Mutating a minibinder against a MarR family regulator

The target is a MarR family winged helix-turn-helix transcriptional regulator from Shimia.

Target sequence: MSEAKTPTDPEQQPDDLRGLPSYLLTRISHRYMKAIRTELKSVKLNTIATRVIAALRVFPGLTVNDLCSHTISEQPTMSHALDRLETDGLIFRKVHEDDSRIRQVYLTDKGHQMSEKVWPVILGMNNKMMQGISEEDRKTTLRTLSKMFDNVDQAR

Starting binder sequence: DEYTEKEIKDAKEEMFEFGKDALAKNPNITKKELYKLLNDLIGFSGDGMGQAIIEVIDELVSLQ

A model of the two together, with the target as the first chain:
Amino acid sequence: MSEAKTPTDPEQQPDDLRGLPSYLLTRISHRYMKAIRTELKSVKLNTIATRVIAALRVFPGLTVNDLCSHTISEQPTMSHALDRLETDGLIFRKVHEDDSRIRQVYLTDKGHQMSEKVWPVILGMNNKMMQGISEEDRKTTLRTLSKMFDNVDQAR
Amino acid sequence: DEYTEKEIKDAKEEMFEFGKDALAKNPNITKKELYKLLNDLIGFSGDGMGQAIIEVIDELVSLQ
Repeated sequence: MSEAKTPTDPEQQPDDLRGLPSYLLTRISHRYMKAIRTELKSVKLNTIATRVIAALRVFPGLTVNDLCSHTISEQPTMSHALDRLETDGLIFRKVHEDDSRIRQVYLTDKGHQMSEKVWPVILGMNNKMMQGISEEDRKTTLRTLSKMFDNVDQAR
Repeated sequence: DEYTEKEIKDAKEEMFEFGKDALAKNPNITKKELYKLLNDLIGFSGDGMGQAIIEVIDELVSLQ
């Protein structure tokens, strides 16, 4: 009298890409980037310019390296984007008072006015992403995502 | 994820304007360098966008 073992042993289940956090993060990021690009087309800003304005709204005086980190972009692309933003009168750059090798970036008054158009779009997309998620789960999500970010940072 | 025709068109417009400015500032920029700039701008993540980048570069170079 023996029971046959089922073939559904949990340790023998096939891998499911959809259970991997990296799979979800990639797909979420892709959808977000497509949506935000569409929403911000009317303000005539490219994607990097939008991220720079948003970052500087929250963190005035970032260096070029800080901006690359915040916007996930390489220095040549950031340098070009900053040159255009400066030409458009949206940012200005200052040489650090104590170290001439350090350049800090700030929004102009026109840049701040532009940030007032950009920020609600960013918040709206984030609110849509969080629909139906409790405040407690939101806090846990942010904490967990922050830890995941720290875990992969060591590769730098 | 696949891109719609509109998403490709919008991305190409963004890339064209960015690349035009880059080419104006550095007329000697190579196609390889230009590809890196446009790829970084768009945050490439799927089929079809790589071809779109190449098409934009070819168009920009042909205008010199």

All the structures and binding outcomes here are computed predictions, not measurements.

Q: What happens when the binder's Tyr3 changes to Arg, Leu37 to Gly and Asp40 to Glu?

A: Predicted affinity decreases, so the starting design remains the baseline, the best design so far. There, Tyr3 rests against target His30 and Lys34, Leu37 covers target Pro76 and Thr77, and Asp40 hydrogen bonds to the target's Thr77 and Glu74 backbone. The candidate cannot be placed reliably, so which contacts survive is unknown.

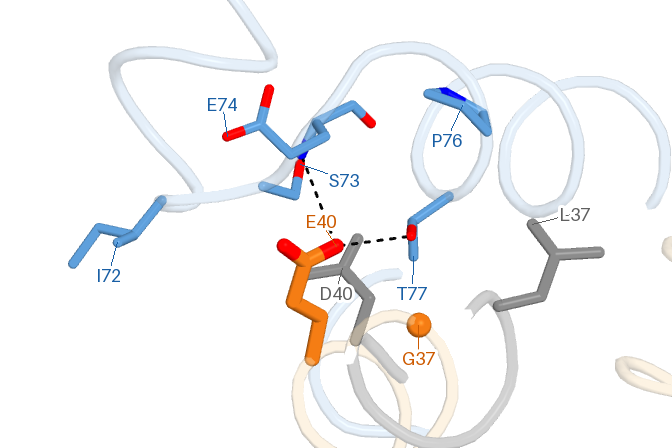
Binder Asp40 to Glu and Leu37 to Gly, with old side chains gray, new ones orange, and target residues including Glu74, Pro76 and Thr77 blue. Each close-up shows one of several predicted models, with close polar atoms joined by dashes; only those that persist from model to model count as bonds in the text.

Q: What about Lys6 to Glu, Asn26 to Glu and Ile42 to Met?

A: Predicted binding is much stronger, and this candidate becomes the baseline. Lys6 sat near the target's similarly positive Lys41, whereas Glu6 forms a salt bridge with it, although binder Glu13 loses its own. Glu26 gains contact with target His80, and Met42 lies against target Arg37, replacing a backbone hydrogen bond. Turning repulsion into attraction plausibly helps, but the three mutations share the credit.

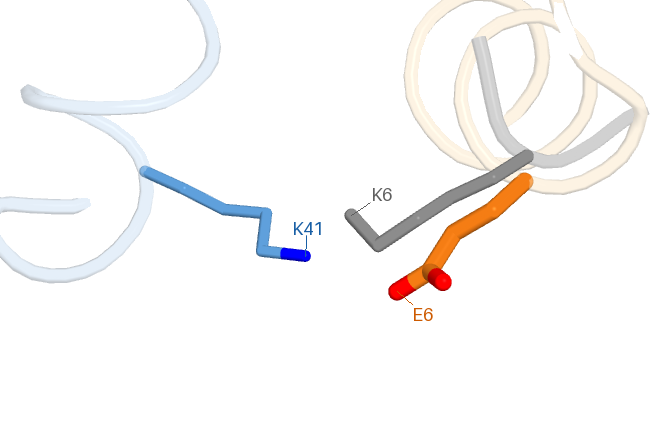
Binder Lys6 to Glu, beside target Lys41.

Q: How does a candidate with Tyr3 to Ala, Lys25 to Ile and Asp47 to Tyr fare?

A: It scores far below the baseline. Ala3 gives up the aromatic ring's contacts with target His30 and Lys34. Ile25 still touches target His80 and Asp83 but, being uncharged, loses the salt bridge to the latter. Tyr47 only grazes target His30, apparently too little to compensate.

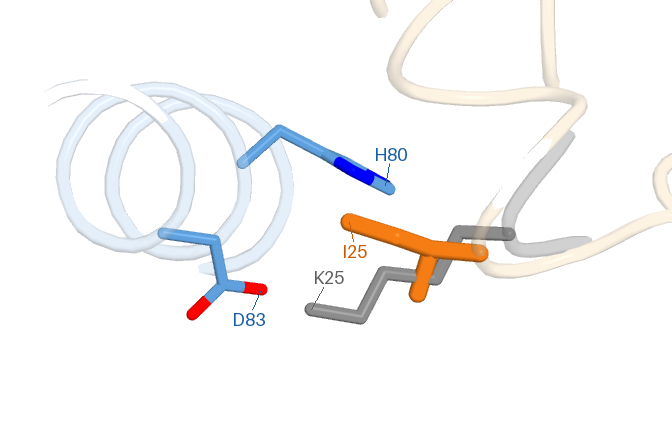
Binder Lys25 to Ile, with target His80 and Asp83.

Q: What comes of Ala22 to His, Glu26 to Val and Leu41 to His?

A: Predicted affinity decreases sharply. In the baseline, Ala22 and Glu26 both touch target His80, while Leu41 sits against target Asn46 and Ile48. Polar histidine rings may fit poorly where aliphatic side chains sat, but the modelled complex is too uncertain to confirm that.

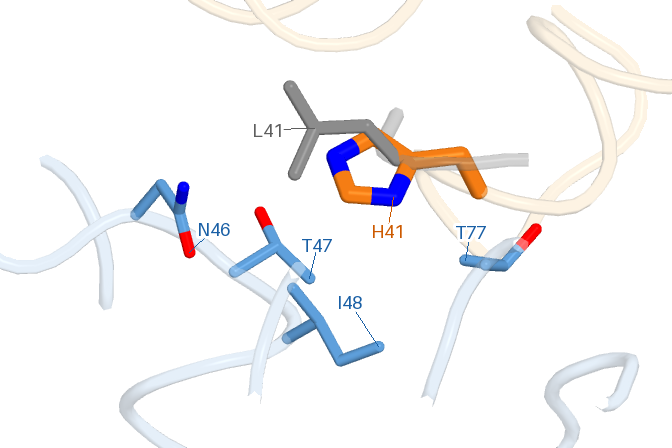
Binder Leu41 to His, near target Asn46, Thr47, Ile48 and Thr77.

Q: And Asp1 to Glu, Asp10 to Glu and Met42 to Arg?

A: Predicted binding is weaker. Glu1 loses Asp1's salt bridge to target Arg31 and backbone hydrogen bond to target His30. Glu10 still pairs with target Lys41, but binder Glu6 no longer does. Arg42 keeps contact with target Arg37 while putting two positive charges together, a likely cost.

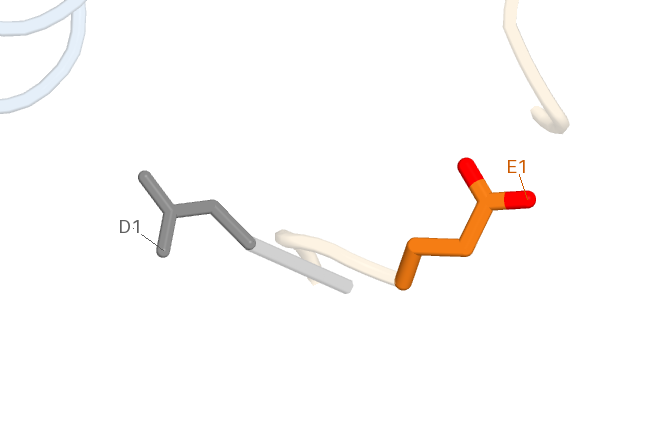
Binder Asp1 to Glu, with the old binder laid onto the new pose and no target residue close enough to draw.

Q: What is the effect of Asp1 to Met, Glu14 to Lys and Asp21 to Glu?

A: The candidate scores well below the baseline and has no dependable binding pose. Baseline Glu14, on the first helix, forms a salt bridge with target Arg37, touches target Asn46, and hydrogen bonds to the backbone and side chain of target Thr47. Lysine reverses the charge and cannot accept hydrogen bonds, making it a reasonable suspect, though Met1 also removes an acid.

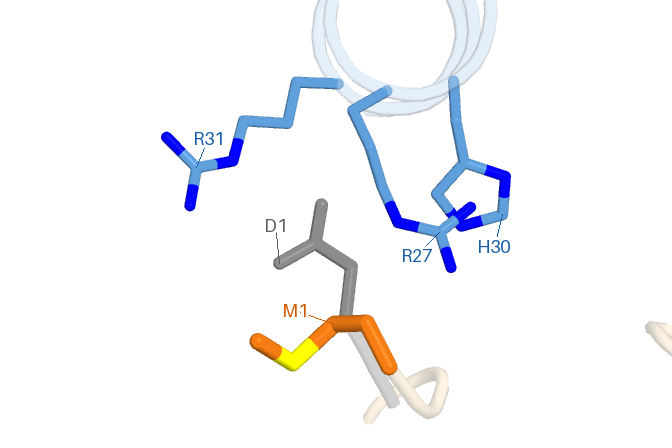
Binder Asp1 to Met near target Arg27, His30 and Arg31, with the candidate laid onto the earlier design's pose.

Q: How do Glu2 to Asp, Glu7 to Ala and Asp10 to Glu compare with the baseline?

A: Predicted affinity decreases. Asp2 preserves the backbone hydrogen bond to target Lys34, and Glu10 preserves the salt bridge to target Lys41. The cost seems to lie around target Lys34, which loses both its charge partner, binder Glu7, and its contact with binder Tyr3.

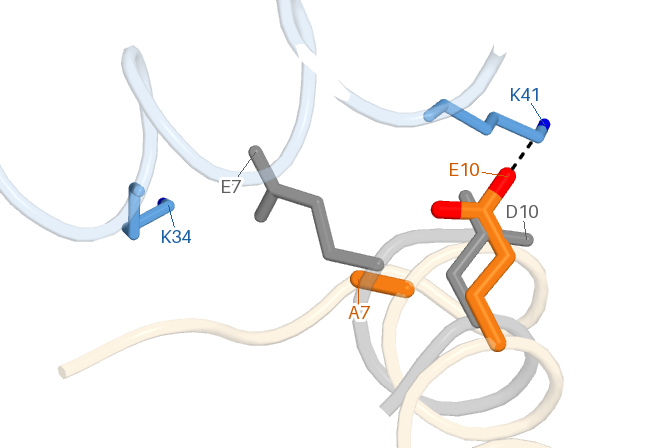
Binder Asp10 to Glu and Glu7 to Ala, with target Lys34 and Lys41.

Q: What if Glu2 goes to Asp, Asp21 to Glu and Phe44 to Glu?

A: The result is weaker predicted binding. Glu21 maintains the salt bridge to target Arg84, but Asp2 now only brushes target Lys34. In the baseline, the loop residue Phe44 lies across target Ser29, His30 and Met33, a surface that Glu44 hardly reaches. A charged side chain may be a poor substitute for that nonpolar contact.

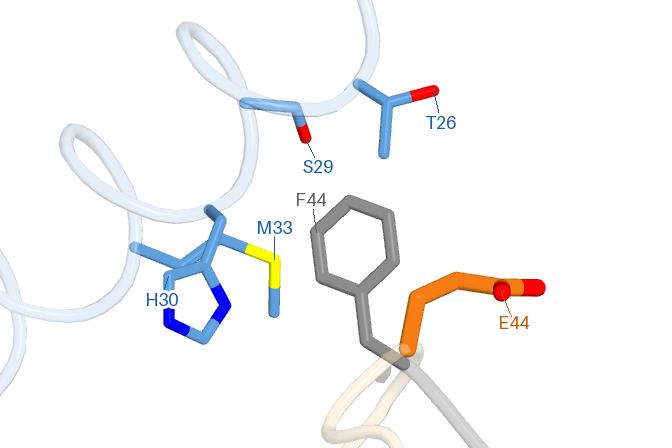
Binder Phe44 to Glu, facing target Thr26, Ser29, His30 and Met33.

Q: Where do Glu14 to Arg, Asp21 to Glu and Asp40 to Gln leave the design?

A: It scores far below the baseline. No trustworthy complex emerges, so any explanation rests on the old contacts. Arg14 would put a positive charge by target Arg37, and the longer, neutral Gln40 could disturb the hydrogen bonds to target Glu74 and Thr77.

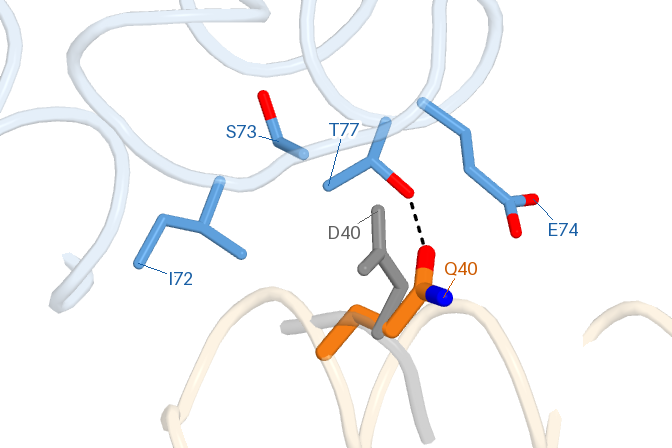
Binder Asp40 to Gln, beside target Ile72, Ser73, Glu74 and Thr77.

Q: What do Glu14 to Trp, Ala22 to Val and Leu41 to Met do?

A: Predicted binding is much weaker, and the binder's placement is unresolved. Tryptophan cannot reproduce Glu14's salt bridge to target Arg37, and methionine changes the shape offered to target Asn46 and Ile48. The effect of Val22, at a position facing target His80, cannot be separated from these.

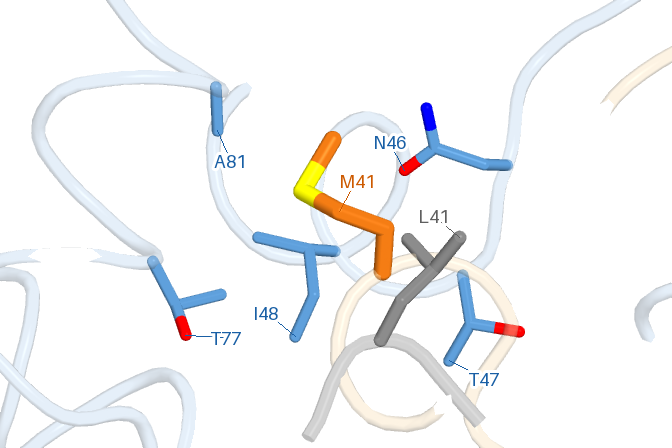
Binder Leu41 to Met, among target Asn46, Thr47, Ile48, Thr77 and Ala81.

Q: How about Asp10 to Val, Asp21 to Ser and Leu37 to Asn?

A: There is a large decrease in predicted affinity. The mutations remove the acids paired with target Lys41 and Arg84, along with a leucine that touches target Pro76, Thr77 and His80. Losing both charge pairing and nonpolar contact could explain this, though there is no reliable new structure to check.

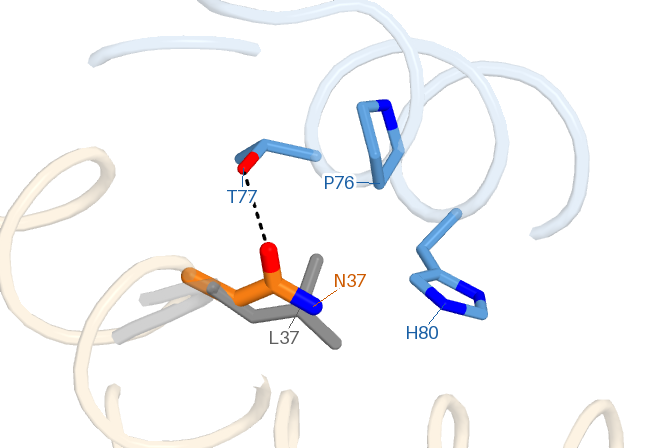
Binder Leu37 to Asn, with target Pro76, Thr77 and His80.

Q: What follows from Glu7 to Trp, Phe18 to Leu and Phe44 to Ala?

A: This candidate scores far below the baseline, with no convincing docked arrangement. Baseline Phe18 lies against Thr77, His80 and Ala81 on a target helix. Shrinking both phenylalanines probably reduces the surface buried, while Trp7 removes the charge that paired with target Lys34.

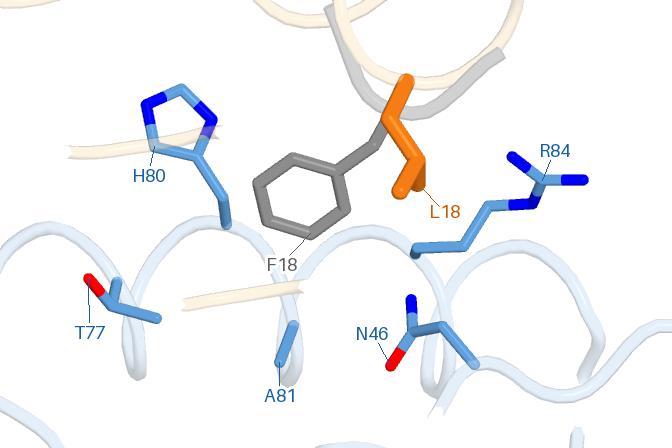
Binder Phe18 to Leu, near target Asn46, Thr77, His80, Ala81 and Arg84.

Q: How does the binder respond to Asp1 to Gly, Tyr3 to Gln and Leu37 to Asn?

A: Its predicted affinity decreases greatly. Gly1 has no salt bridge to target Arg31, Gln3 makes only glancing contact with target His30, and Asn37 merely skims target Pro76, Thr77 and His80. The polar amides seem unable to replace the snug contacts of tyrosine and leucine.

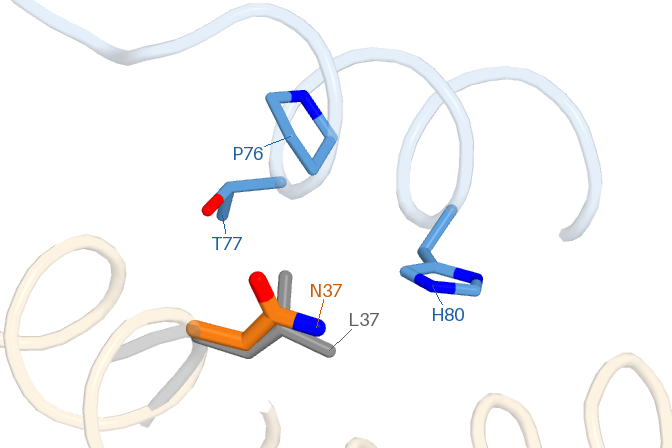
Binder Leu37 to Asn, opposite target Pro76, Thr77 and His80.

Q: What happens with Glu7 to Tyr, Asp10 to His and Glu14 to Tyr?

A: Predicted binding is far weaker. These acids line one face of the binder's first helix and pair with target Lys34, Lys41 and Arg37, respectively. The new complex is too uncertain to read, but aromatic rings presumably match this positive surface less well than carboxylates do.

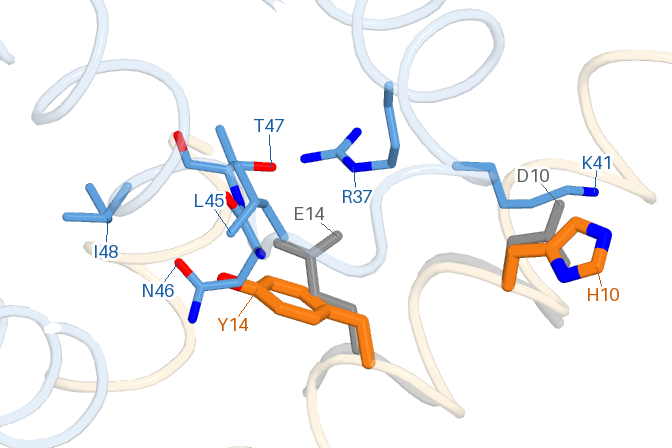
Binder Glu14 to Tyr and Asp10 to His near target Arg37, Lys41, Asn46 and Thr47, with the candidate laid onto the earlier design's pose.

Q: And with Glu6 to Ser, Leu37 to Ala and Leu41 to Asn?

A: The design scores well below the baseline. Ser6 cannot form a salt bridge with target Lys41, and the second helix loses the leucines that meet the target around Pro76 and Ile48. Smaller or more polar replacements may leave those patches uncovered, although the prediction settles on no clear pose.

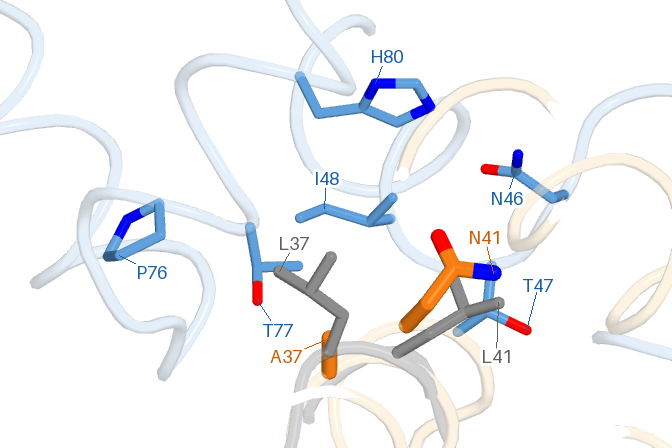
Binder Leu41 to Asn and Leu37 to Ala, with target residues including Asn46, Ile48, Pro76 and Thr77.

Q: What comes of Ala22 to Val, Ser45 to Glu and Glu55 to Asp?

A: Predicted affinity increases, and all three mutations join the baseline. Ser45 had no consistent target contact, whereas Glu45 leans on target Lys34 and forms a salt bridge with target Arg37. Val22 keeps the contact with target His80, binder Leu37 loses its own, and Asp55 stays off the interface. The added charge pair is a plausible source of the gain, though it is not tested alone.

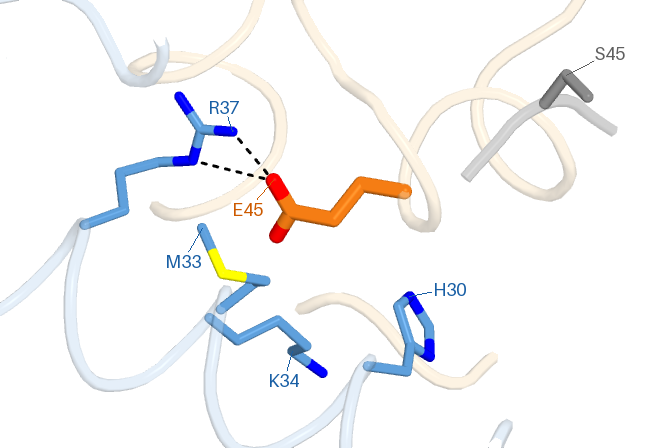
Binder Ser45 to Glu near target His30, Met33, Lys34 and Arg37, with the old binder laid onto the new pose.

Q: What is the effect of Glu2 to Ser, Phe44 to Met and Gly50 to Lys?

A: Predicted binding is stronger, making this the new baseline. Ser2 restores a backbone hydrogen bond to target Lys34, which Glu2 only brushed in the preceding baseline. Met44 touches target Ser29 as Phe44 did, Lys50 finds no lasting partner on the target, and binder Tyr3 loses its packing against target His30. These small shifts do not clearly explain the gain.

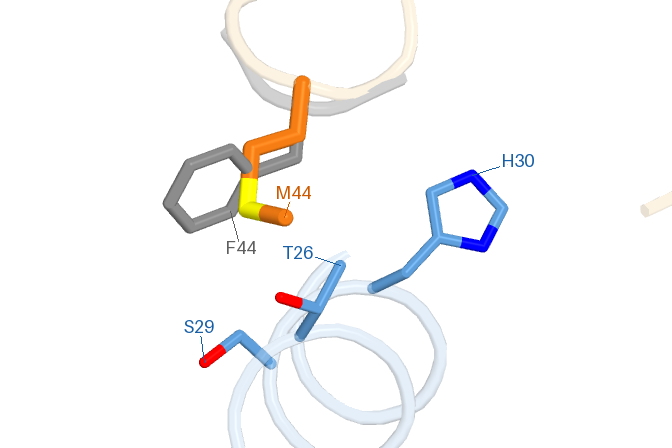
Binder Phe44 to Met, beside target Thr26, Ser29 and His30.

That candidate is the best overall, with a confidently modelled interface and much stronger predicted binding than the start. It carries Glu2 to Ser, Lys6 to Glu, Ala22 to Val, Asn26 to Glu, Ile42 to Met, Phe44 to Met, Ser45 to Glu, Gly50 to Lys and Glu55 to Asp.

Final binder sequence: DSYTEEEIKDAKEEMFEFGKDVLAKEPNITKKELYKLLNDLMGMEGDGMKQAIIDVIDELVSLQ

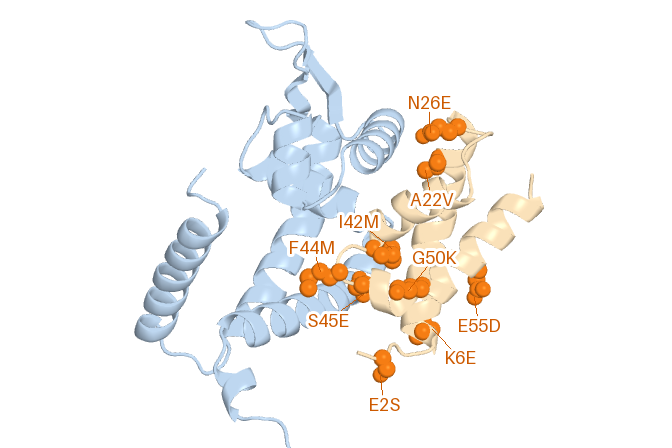
The whole final complex, with the target pale blue, the binder pale orange and side chains that differ from the start as orange spheres.

Because the mutations come in groups, the preferences at single positions are inferences. Above all, the predictions favor acids facing the target's positive residues: binder Glu6 and Asp10 at target Lys41, binder Glu7 at target Lys34, and binder Glu14 and Glu45 at target Arg37. Glu14 looks central, since it also hydrogen bonds to target Thr47 and every candidate replacing it scores far below its baseline. Farther out, binder Asp1, Asp21 and Lys25 complement target Arg31, Arg84 and Asp83, respectively, while the short Asp40 supplies hydrogen bonds to target Glu74 and Thr77.

The predictions also favor substantial nonpolar or aromatic side chains among these polar contacts: binder Phe18 at target Thr77 and His80, binder Leu37 at target Pro76 and Thr77, binder Leu41 at target Asn46 and Ile48, and binder Tyr3 at target His30 and Lys34. Methionine suits binder positions 42 and 44, and valine is accepted at 22. The changes to avoid, as modelled, are placing positive charges beside target Arg37 or Lys41, stripping acids from the first helix's binding face, and trading those packing residues for small or polar ones.